The target, a nuclear transport factor 2 family protein from Pseudomonadota: MTELDDLRRAAIAWCDAWNRRDLDSVMAHYADAVEFNSPTVRERWGRNDGWLRGKDELRANFAIGIAKEGLHFEFIDILYGANATCILYRRENGAIVADLVEFDGSRHAIRVVACYGMPRDR

The starting design, a minibinder of 66 residues: GLTPDELKGEETELKVSQEILAKEKITQWELTILKEARPVARNPDIKKKLIDVLQKGIAKFKKQNQ

Folding the sequences together gives this model.
Amino acid sequence: MTELDDLRRAAIAWCDAWNRRDLDSVMAHYADAVEFNSPTVRERWGRNDGWLRGKDELRANFAIGIAKEGLHFEFIDILYGANATCILYRRENGAIVADLVEFDGSRHAIRVVACYGMPRDR
Amino acid sequence: GLTPDELKGEETELKVSQEILAKEKITQWELTILKEARPVARNPDIKKKLIDVLQKGIAKFKKQNQ
């Protein structure tokens, strides 16, 4: 109960940090050696495998996103695994997004795969 | 117009871009970051500063490769 509540609160806080455009609070969730995969990485940087590696790359990528007009992360729910979560949220274009997050021993995100649903009418 | 949160986002992008420029060396990928930051900004003062950062980044990158 308490551990699942903590995971849920962390996911909500992560969404809230994005909505406040608070890059430092967003980045606090990630390990220094994080590996991050997303279709936005492919689209923005032309990396065919979609991977960013390390907190510095991730921070620079997120800085572009945090400045985006109309940005909004609506928390939906979390799913939990043995040492992982899947964070479900809705972006400002109506798409549902699932971040599959694996944690290191300090409860920081060390590996993330972000999967986007299709945009929807708002 | 820009909401206070949107302006904070643009100020944050400028800060990250300035940090990239301040590094001893910048990579090709970081130069690409600077190129992408410019069109995101709508605030005229921030946009002017991002253009200046990009111009300096291009010059630094060229000097590194001499």

The site centers on a target helix bearing nonpolar Ala60, Ala63, Ile64, Ile66 and Ala67. Around it lie the target's Trp45 and charged residues including Arg20, Arg21, Arg59 and Glu69. The binder meets this surface with two helices and a loop. All structures and binding effects here come from computation, not measurement, and may be mistaken. Each candidate carries replacements in the binder and is compared with the baseline, the best design up to that point.

What happens with p.Lys8Asp and p.Trp29Phe? Lys8, in the binder's first helix, grazes target Arg20, Arg21 and Asp22, while Trp29, in the second, rests against target Trp45, Arg47, Glu57 and Ala60. Predicted affinity is much lower, and the binder cannot be placed reliably. Either the charge reversal or the smaller ring could be responsible.

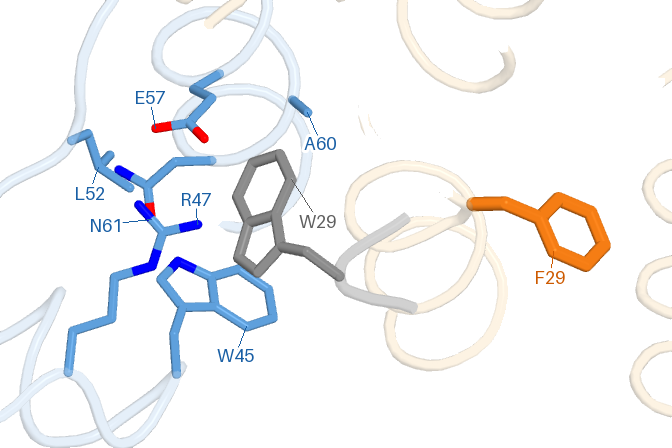
Binder p.Trp29Phe on the baseline pose, old side chain gray and new orange, with target residues including Trp45, Arg47 and Ala60 in blue. The close-ups each come from a single predicted structure, whose polar contacts are dashed; the discussion ignores those that don't recur across predictions.

How does p.Lys8Glu fare with p.Arg42Asn? Lys8 sits at the interface's edge, and Arg42, in the binder's loop, forms a salt bridge with target Glu69. The calculation strongly disfavors the pair and finds no dependable binding arrangement. Short, neutral asparagine cannot make that bridge, a plausible cost, though position 8 may contribute.

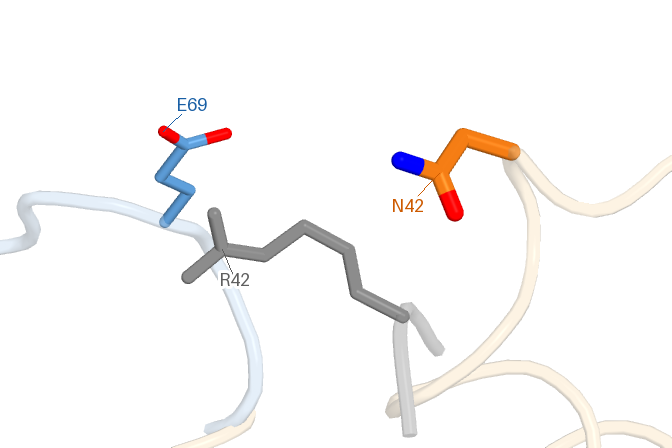
Binder p.Arg42Asn on the baseline pose, beside target Glu69.

Can p.Arg42His, by itself, stand in for the arginine that pairs with target Glu69? This candidate is predicted to bind far more weakly, and its placement is uncertain. Here the loss belongs to position 42 alone. Histidine is shorter and mostly uncharged at neutral pH, so the target's carboxylate probably needs arginine's reach, its charge, or both.

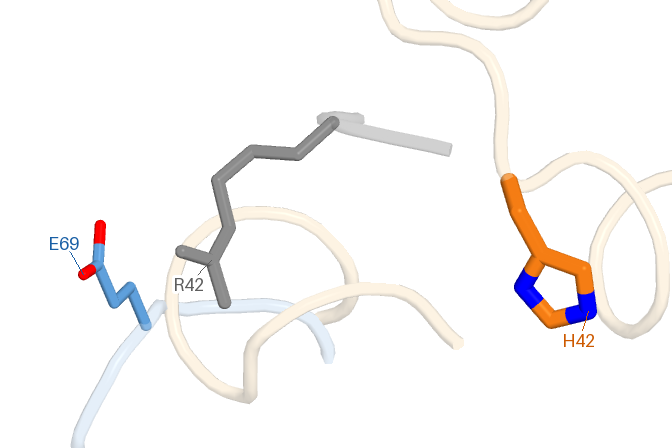
Binder p.Arg42His on the baseline pose, beside target Glu69.

What comes of combining p.Lys8Glu with p.Ile33Thr? Lys8 is peripheral, whereas Ile33, in the second helix, lies against target Trp45 and Ala60. The candidate comes out far behind in the prediction, without a trustworthy model of the complex. Smaller, polar threonine may cover that nonpolar patch poorly, but its effect cannot be separated from the charge reversal.

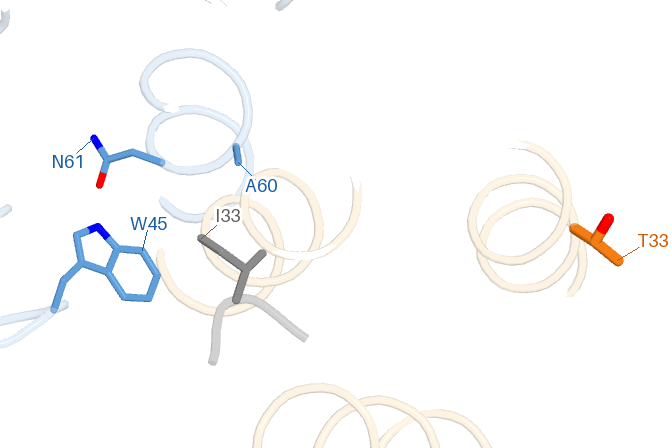
Binder p.Ile33Thr on the baseline pose, near target Trp45, Ala60 and Asn61.

What does p.Glu19Asp do to the first helix, where Glu19 forms a salt bridge with target Arg59? Predicted affinity falls steeply, and no convincing fit emerges. Aspartate keeps the negative charge but is one methylene shorter, which suggests that the distance the carboxylate can reach matters.

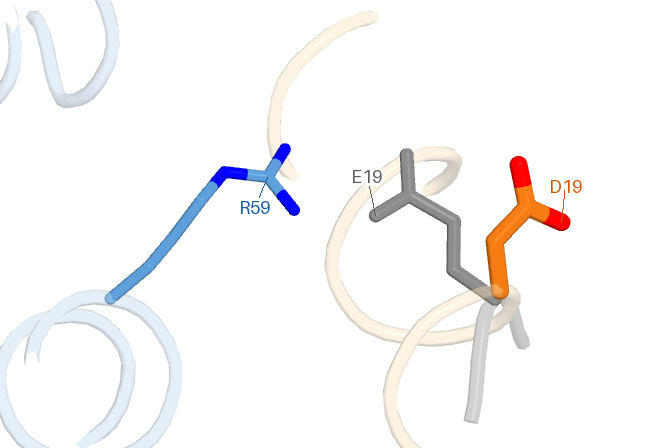
Binder p.Glu19Asp on the baseline pose, beside target Arg59.

How do two nonpolar replacements, p.Lys8Ile and p.Arg42Leu, perform? The lysine skims the target around Arg21, and the arginine pairs with target Glu69. Much weaker binding is predicted, with the binder's position unresolved. Leucine offers bulk without charge, so the result fits a need for the salt bridge, although the isoleucine may also cost something.

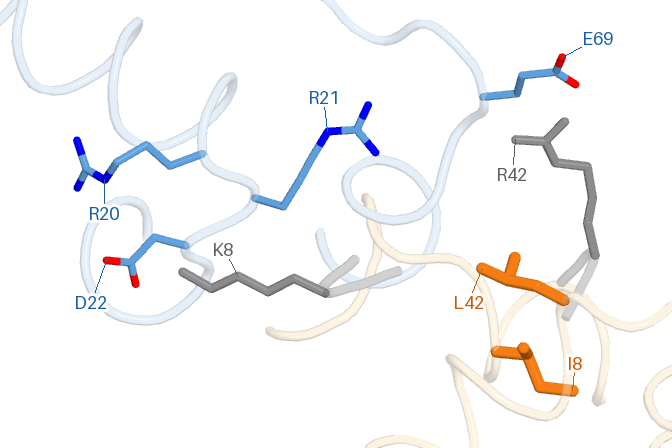
Binder p.Lys8Ile and p.Arg42Leu on the baseline pose, with target Arg20, Arg21, Asp22 and Glu69.

What about p.Glu13Leu, where the first helix sets a glutamate against target Ala67? This candidate is predicted to bind far more tightly and becomes the baseline. Leu13 keeps that contact and extends to target Ala63 and Ile64. The likely reason is that leucine covers a nonpolar patch without the cost of stripping water from a charged group.

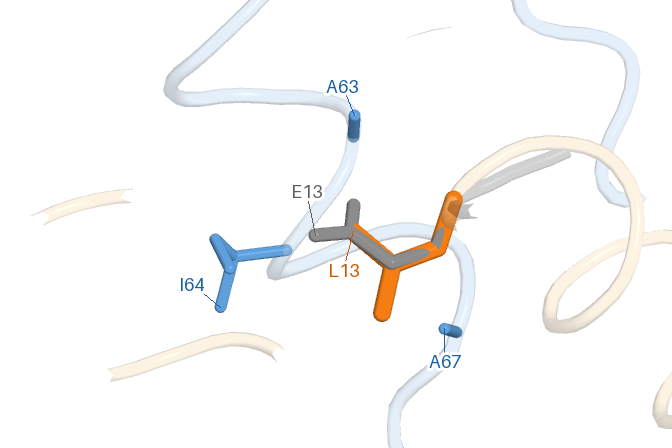
Binder p.Glu13Leu with target Ala63, Ile64 and Ala67.

What follows from p.Leu13Val and p.Glu19Gln, which alter the leucine on that patch and the partner of target Arg59? The pair is heavily disfavored by the calculation. Val13 touches the same target residues as leucine, and binder Lys8 settles against target Arg21, but Gln19 hardly meets Arg59. The lost salt bridge is the most visible explanation, though valine's smaller size and lower helix propensity could add to it.

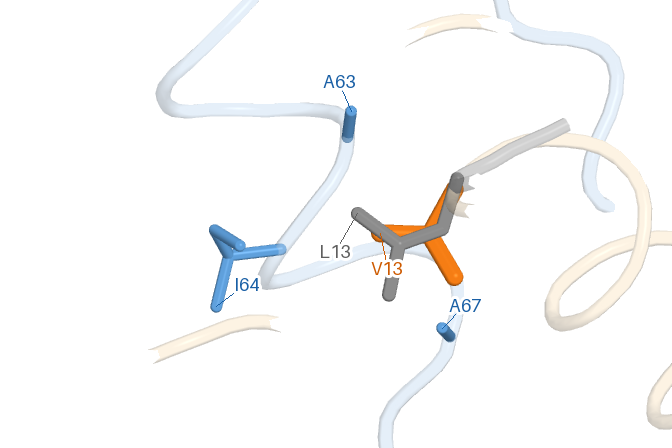
Binder p.Leu13Val with target Ala63, Ile64 and Ala67.

Where do p.Asp5Asn and p.Glu19Arg leave the design? Asp5, early in the first helix, leans on target Arg20, and Glu19 pairs with target Arg59. Predicted affinity is lower. Asn5 adds a hydrogen bond to the backbone of target Asn19 and contact with target Arg21, while Arg19 puts a positive charge near Arg59. Trading attraction for repulsion probably outweighs any gain at position 5.

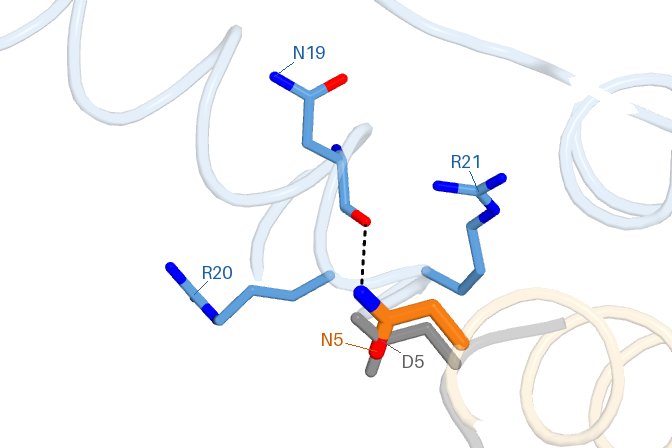
Binder p.Asp5Asn with target Asn19, Arg20 and Arg21.

What is the effect of p.Glu10Met with p.Ala37Trp? Glu10, in the first helix, brushes target Ala67, and Ala37, in the second, just reaches target Ile64. The prediction puts this candidate far behind and yields no reliable complex. Tryptophan may be too large for the space alanine occupies, but there are no contacts to confirm this or to rule out the methionine.

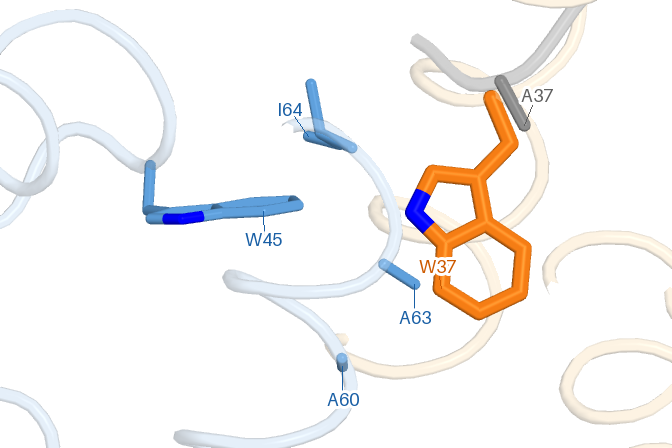
Binder p.Ala37Trp with target Trp45, Ala60, Ala63 and Ile64.

How does the first helix respond to p.Gly9Phe, at a glycine lightly touching target Arg21, Ile66 and Ala67? Binding is predicted to be much weaker. The binder adopts a different pose, with Phe9 against target Trp45, Arg47, Leu52, Glu57 and Ala60. Glycine probably lets the helix lie close to the target, leaving no room for a ring in the original arrangement.

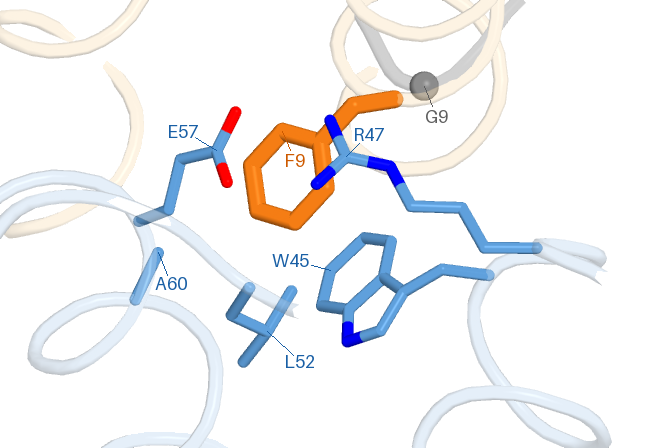
Binder p.Gly9Phe in an overlay, with target Trp45, Arg47, Leu52, Glu57 and Ala60.

What results from p.Trp29Gly and p.Arg38Val in the second helix? Trp29 now spans target Trp45, Arg47, Leu52, Glu57 and Ala60, while Arg38 has no lasting target contact. The candidate comes out ahead in the prediction, and both replacements join the baseline. Gly29 only grazes target Trp45, and Val38 finds no steady partner. Binder Ile33 gains contact with target Ile64, as binder Thr32 and Glu36 come away from Trp45. Removing the ring, which the earlier phenylalanine did not do, may let the helix reseat, but the valine could share the credit.

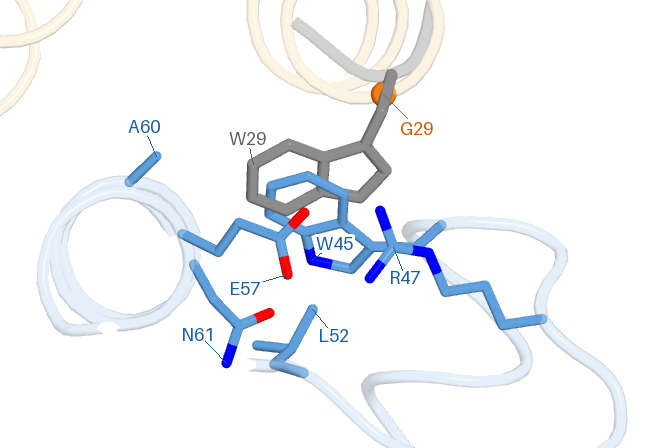
Binder p.Trp29Gly with target Trp45, Arg47, Leu52, Glu57 and Ala60.

How do p.Glu10Trp and p.Arg42Gln compare with a glutamate that skims target Ala67 and an arginine bridged to target Glu69? The calculation disfavors them. Trp10 rests on Ala67 and hydrogen bonds to its backbone, but Gln42 scarcely reaches Glu69, and binder Val40 loses touch with target Lys68. The added contacts apparently fail to make up for the salt bridge.

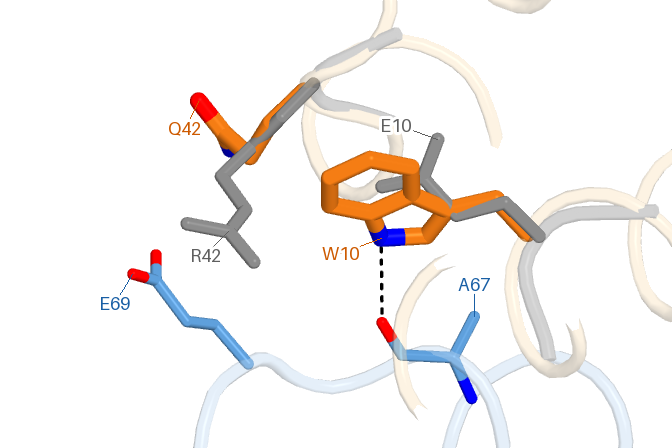
Binder p.Glu10Trp and p.Arg42Gln with target Ala67 and Glu69.

What do p.Asp5Arg and p.Thr32Arg bring? Asp5 lies against target Arg20, and Thr32 has only a glancing contact with target Arg44. Predicted affinity is higher, and both are carried forward. Arg5 hydrogen bonds to the backbone of target Asn19 and lies along target Arg20 and Arg21, despite the nearby like charge. Arg32 rests on target Trp45 and hydrogen bonds to the target backbone at Glu43, Arg44 and Trp45. Arginine's length and multiple donors probably suit these backbone carbonyls, though neither replacement is tested alone.

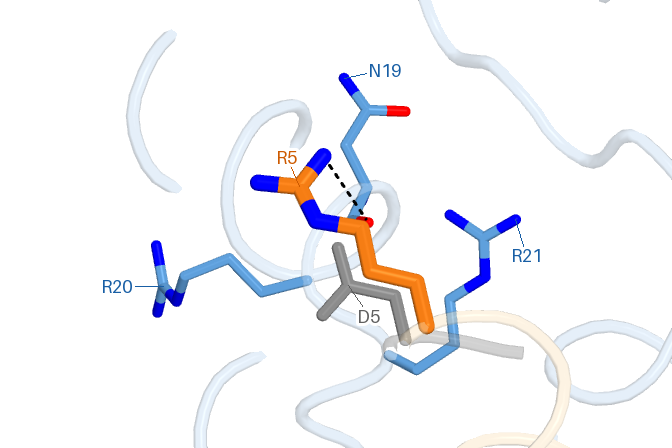
Binder p.Asp5Arg with target Asn19, Arg20 and Arg21.

What happens when p.Glu10Met accompanies p.Val16Ser? Glu10 brushes target Ala67, and Val16, further along the first helix, sits on target Ala63. The candidate is predicted to bind more weakly. Met10 remains marginal, Ser16 makes only faint contacts, and the bridge from binder Glu19 to target Arg59 disappears. Valine may both cover the nonpolar surface and steady the neighboring charge pair.

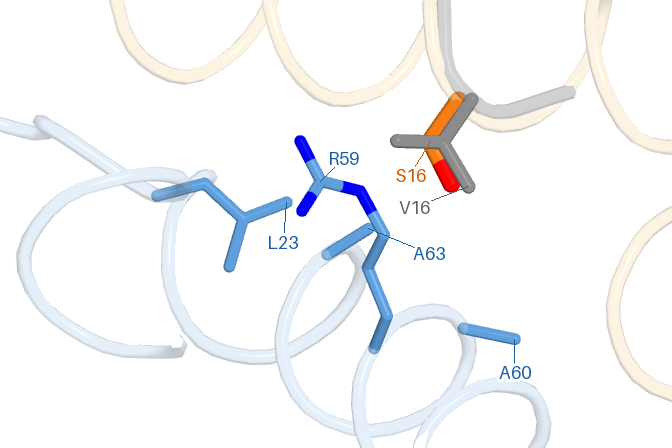
Binder p.Val16Ser with target Leu23, Arg59, Ala60 and Ala63.

How does p.Glu10Ile do alongside p.Ile33Phe? Glu10 is at the fringe of target Ala67, while Ile33 nestles among target Trp45, Ala60 and Ile64. Predicted affinity is far lower. Ile10 presses on Ala67, and Phe33 keeps isoleucine's partners while its backbone hydrogen bonds to that of target Arg44. However, binder Arg32 loses its bonds to the target backbone at Arg44 and Trp45. The larger ring may shift the helix at its neighbor's expense.

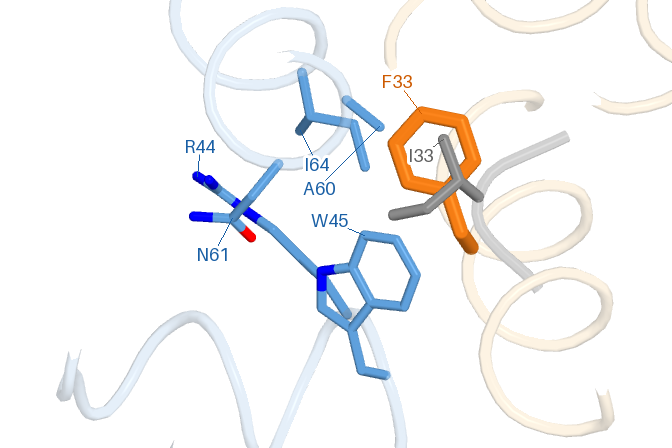
Binder p.Ile33Phe with target Arg44, Trp45, Ala60 and Ile64.

What about p.Arg5Leu with p.Thr12Val? Arg5 contacts target Asn19, Arg20 and Arg21, and Thr12, also in the first helix, meets target Leu23 and Ile66. Predicted affinity is essentially unchanged, so the baseline stays. Leu5 retains only Arg20, while Val12 keeps the partners of the similarly shaped threonine. Unless the two effects cancel, neither Arg5's hydrogen bond nor Thr12's hydroxyl seems essential.

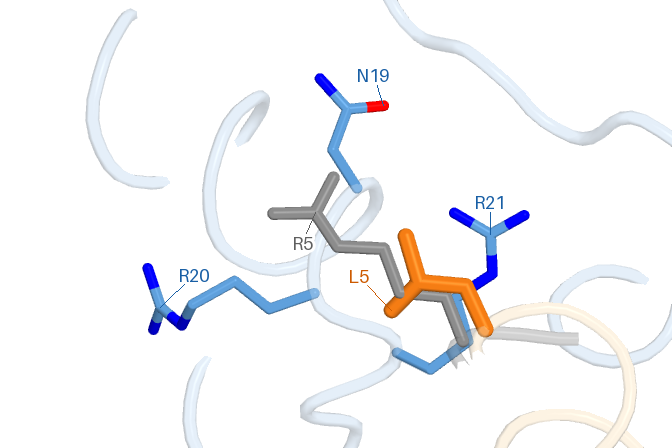
Binder p.Arg5Leu with target Asn19, Arg20 and Arg21.

Where do p.Gly9Met and p.Arg32Lys lead? Gly9 lies near target Arg21, Ile66 and Ala67, and Arg32 bonds to the target backbone from Glu43 to Trp45. The pair comes out far behind in the prediction, with no credible placement. Methionine may crowd position 9, as phenylalanine seems to, and lysine lacks arginine's spread of hydrogen bond donors. Either could account for the loss.

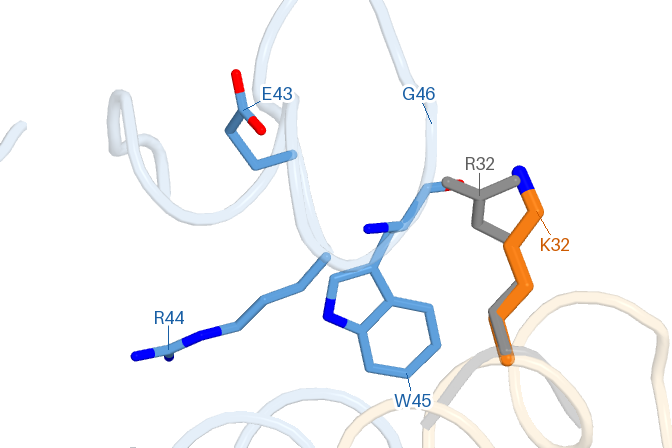
Binder p.Arg32Lys on the baseline pose, with target Glu43, Arg44, Trp45 and Gly46.

How do p.Lys8Gln and p.Glu36Trp fare? Lys8 now rests against target Arg21, and Glu36, in the second helix, against target Arg44. The calculation disfavors this candidate by a wide margin. Trp36 contacts target Glu43 and Arg44 and hydrogen bonds to the Glu43 backbone, but Gln8 only skims Arg21, and binder Arg5 loses its contact there. Removing a negative charge beside Arg44 may hurt, yet with other contacts gained, the size of the drop is unexplained.

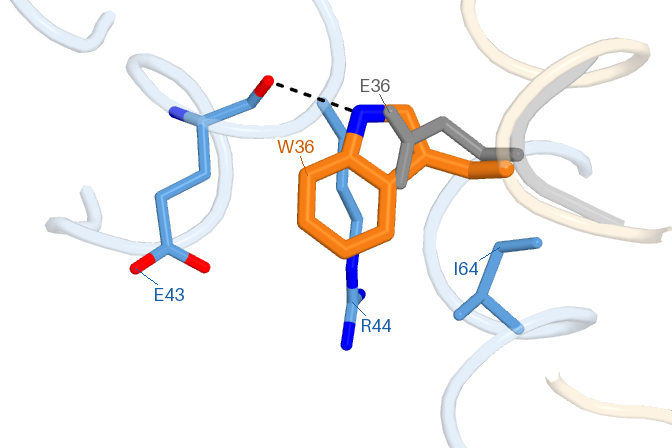
Binder p.Glu36Trp with target Glu43, Arg44 and Ile64.

The best design overall carries p.Asp5Arg, p.Glu13Leu, p.Trp29Gly, p.Thr32Arg and p.Arg38Val. It is predicted to bind far more tightly than the start, and its interface is modelled with confidence.

Its sequence: GLTPRELKGEETLLKVSQEILAKEKITQGELRILKEAVPVARNPDIKKKLIDVLQKGIAKFKKQNQ

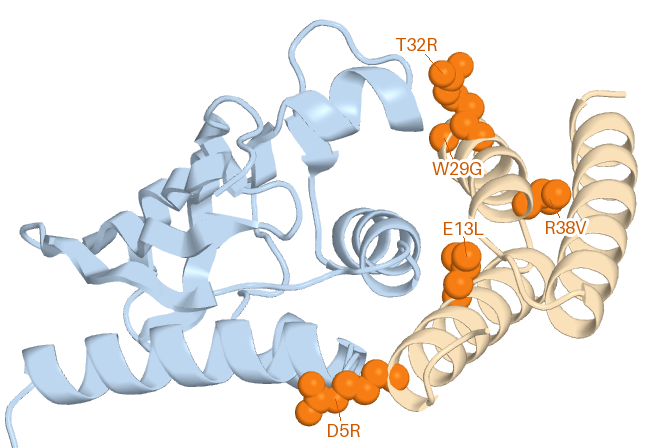
The whole final complex, target pale blue and binder pale orange, with side chains that differ from the start as orange spheres.

Against this target, the predictions favor a nonpolar center of moderately sized side chains: binder Leu13 over target Ala63, Ile64 and Ala67, supported by binder Val16 and Ile33. Flanking it, they favor salt bridges from binder Glu19 to target Arg59 and from binder Arg42 to target Glu69. The evidence is clearest at positions 13, 19 and 42, and for glycine at 9, because each was varied alone. Paired replacements lend more tentative support to arginine at 32, reaching the target backbone around Arg44, and to glycine at 29 with valine at 38. Positions 5 and 12 appear more tolerant.

The predictions argue against shortening or neutralizing the binder's salt bridge residues, putting an acid on the nonpolar patch, or adding bulk at 9. Less certainly, they disfavor small polar residues at 16 and 33 and large rings at 33, 36 and 37. Added contacts alone do not ensure higher predicted affinity, especially when existing ones are lost along the way.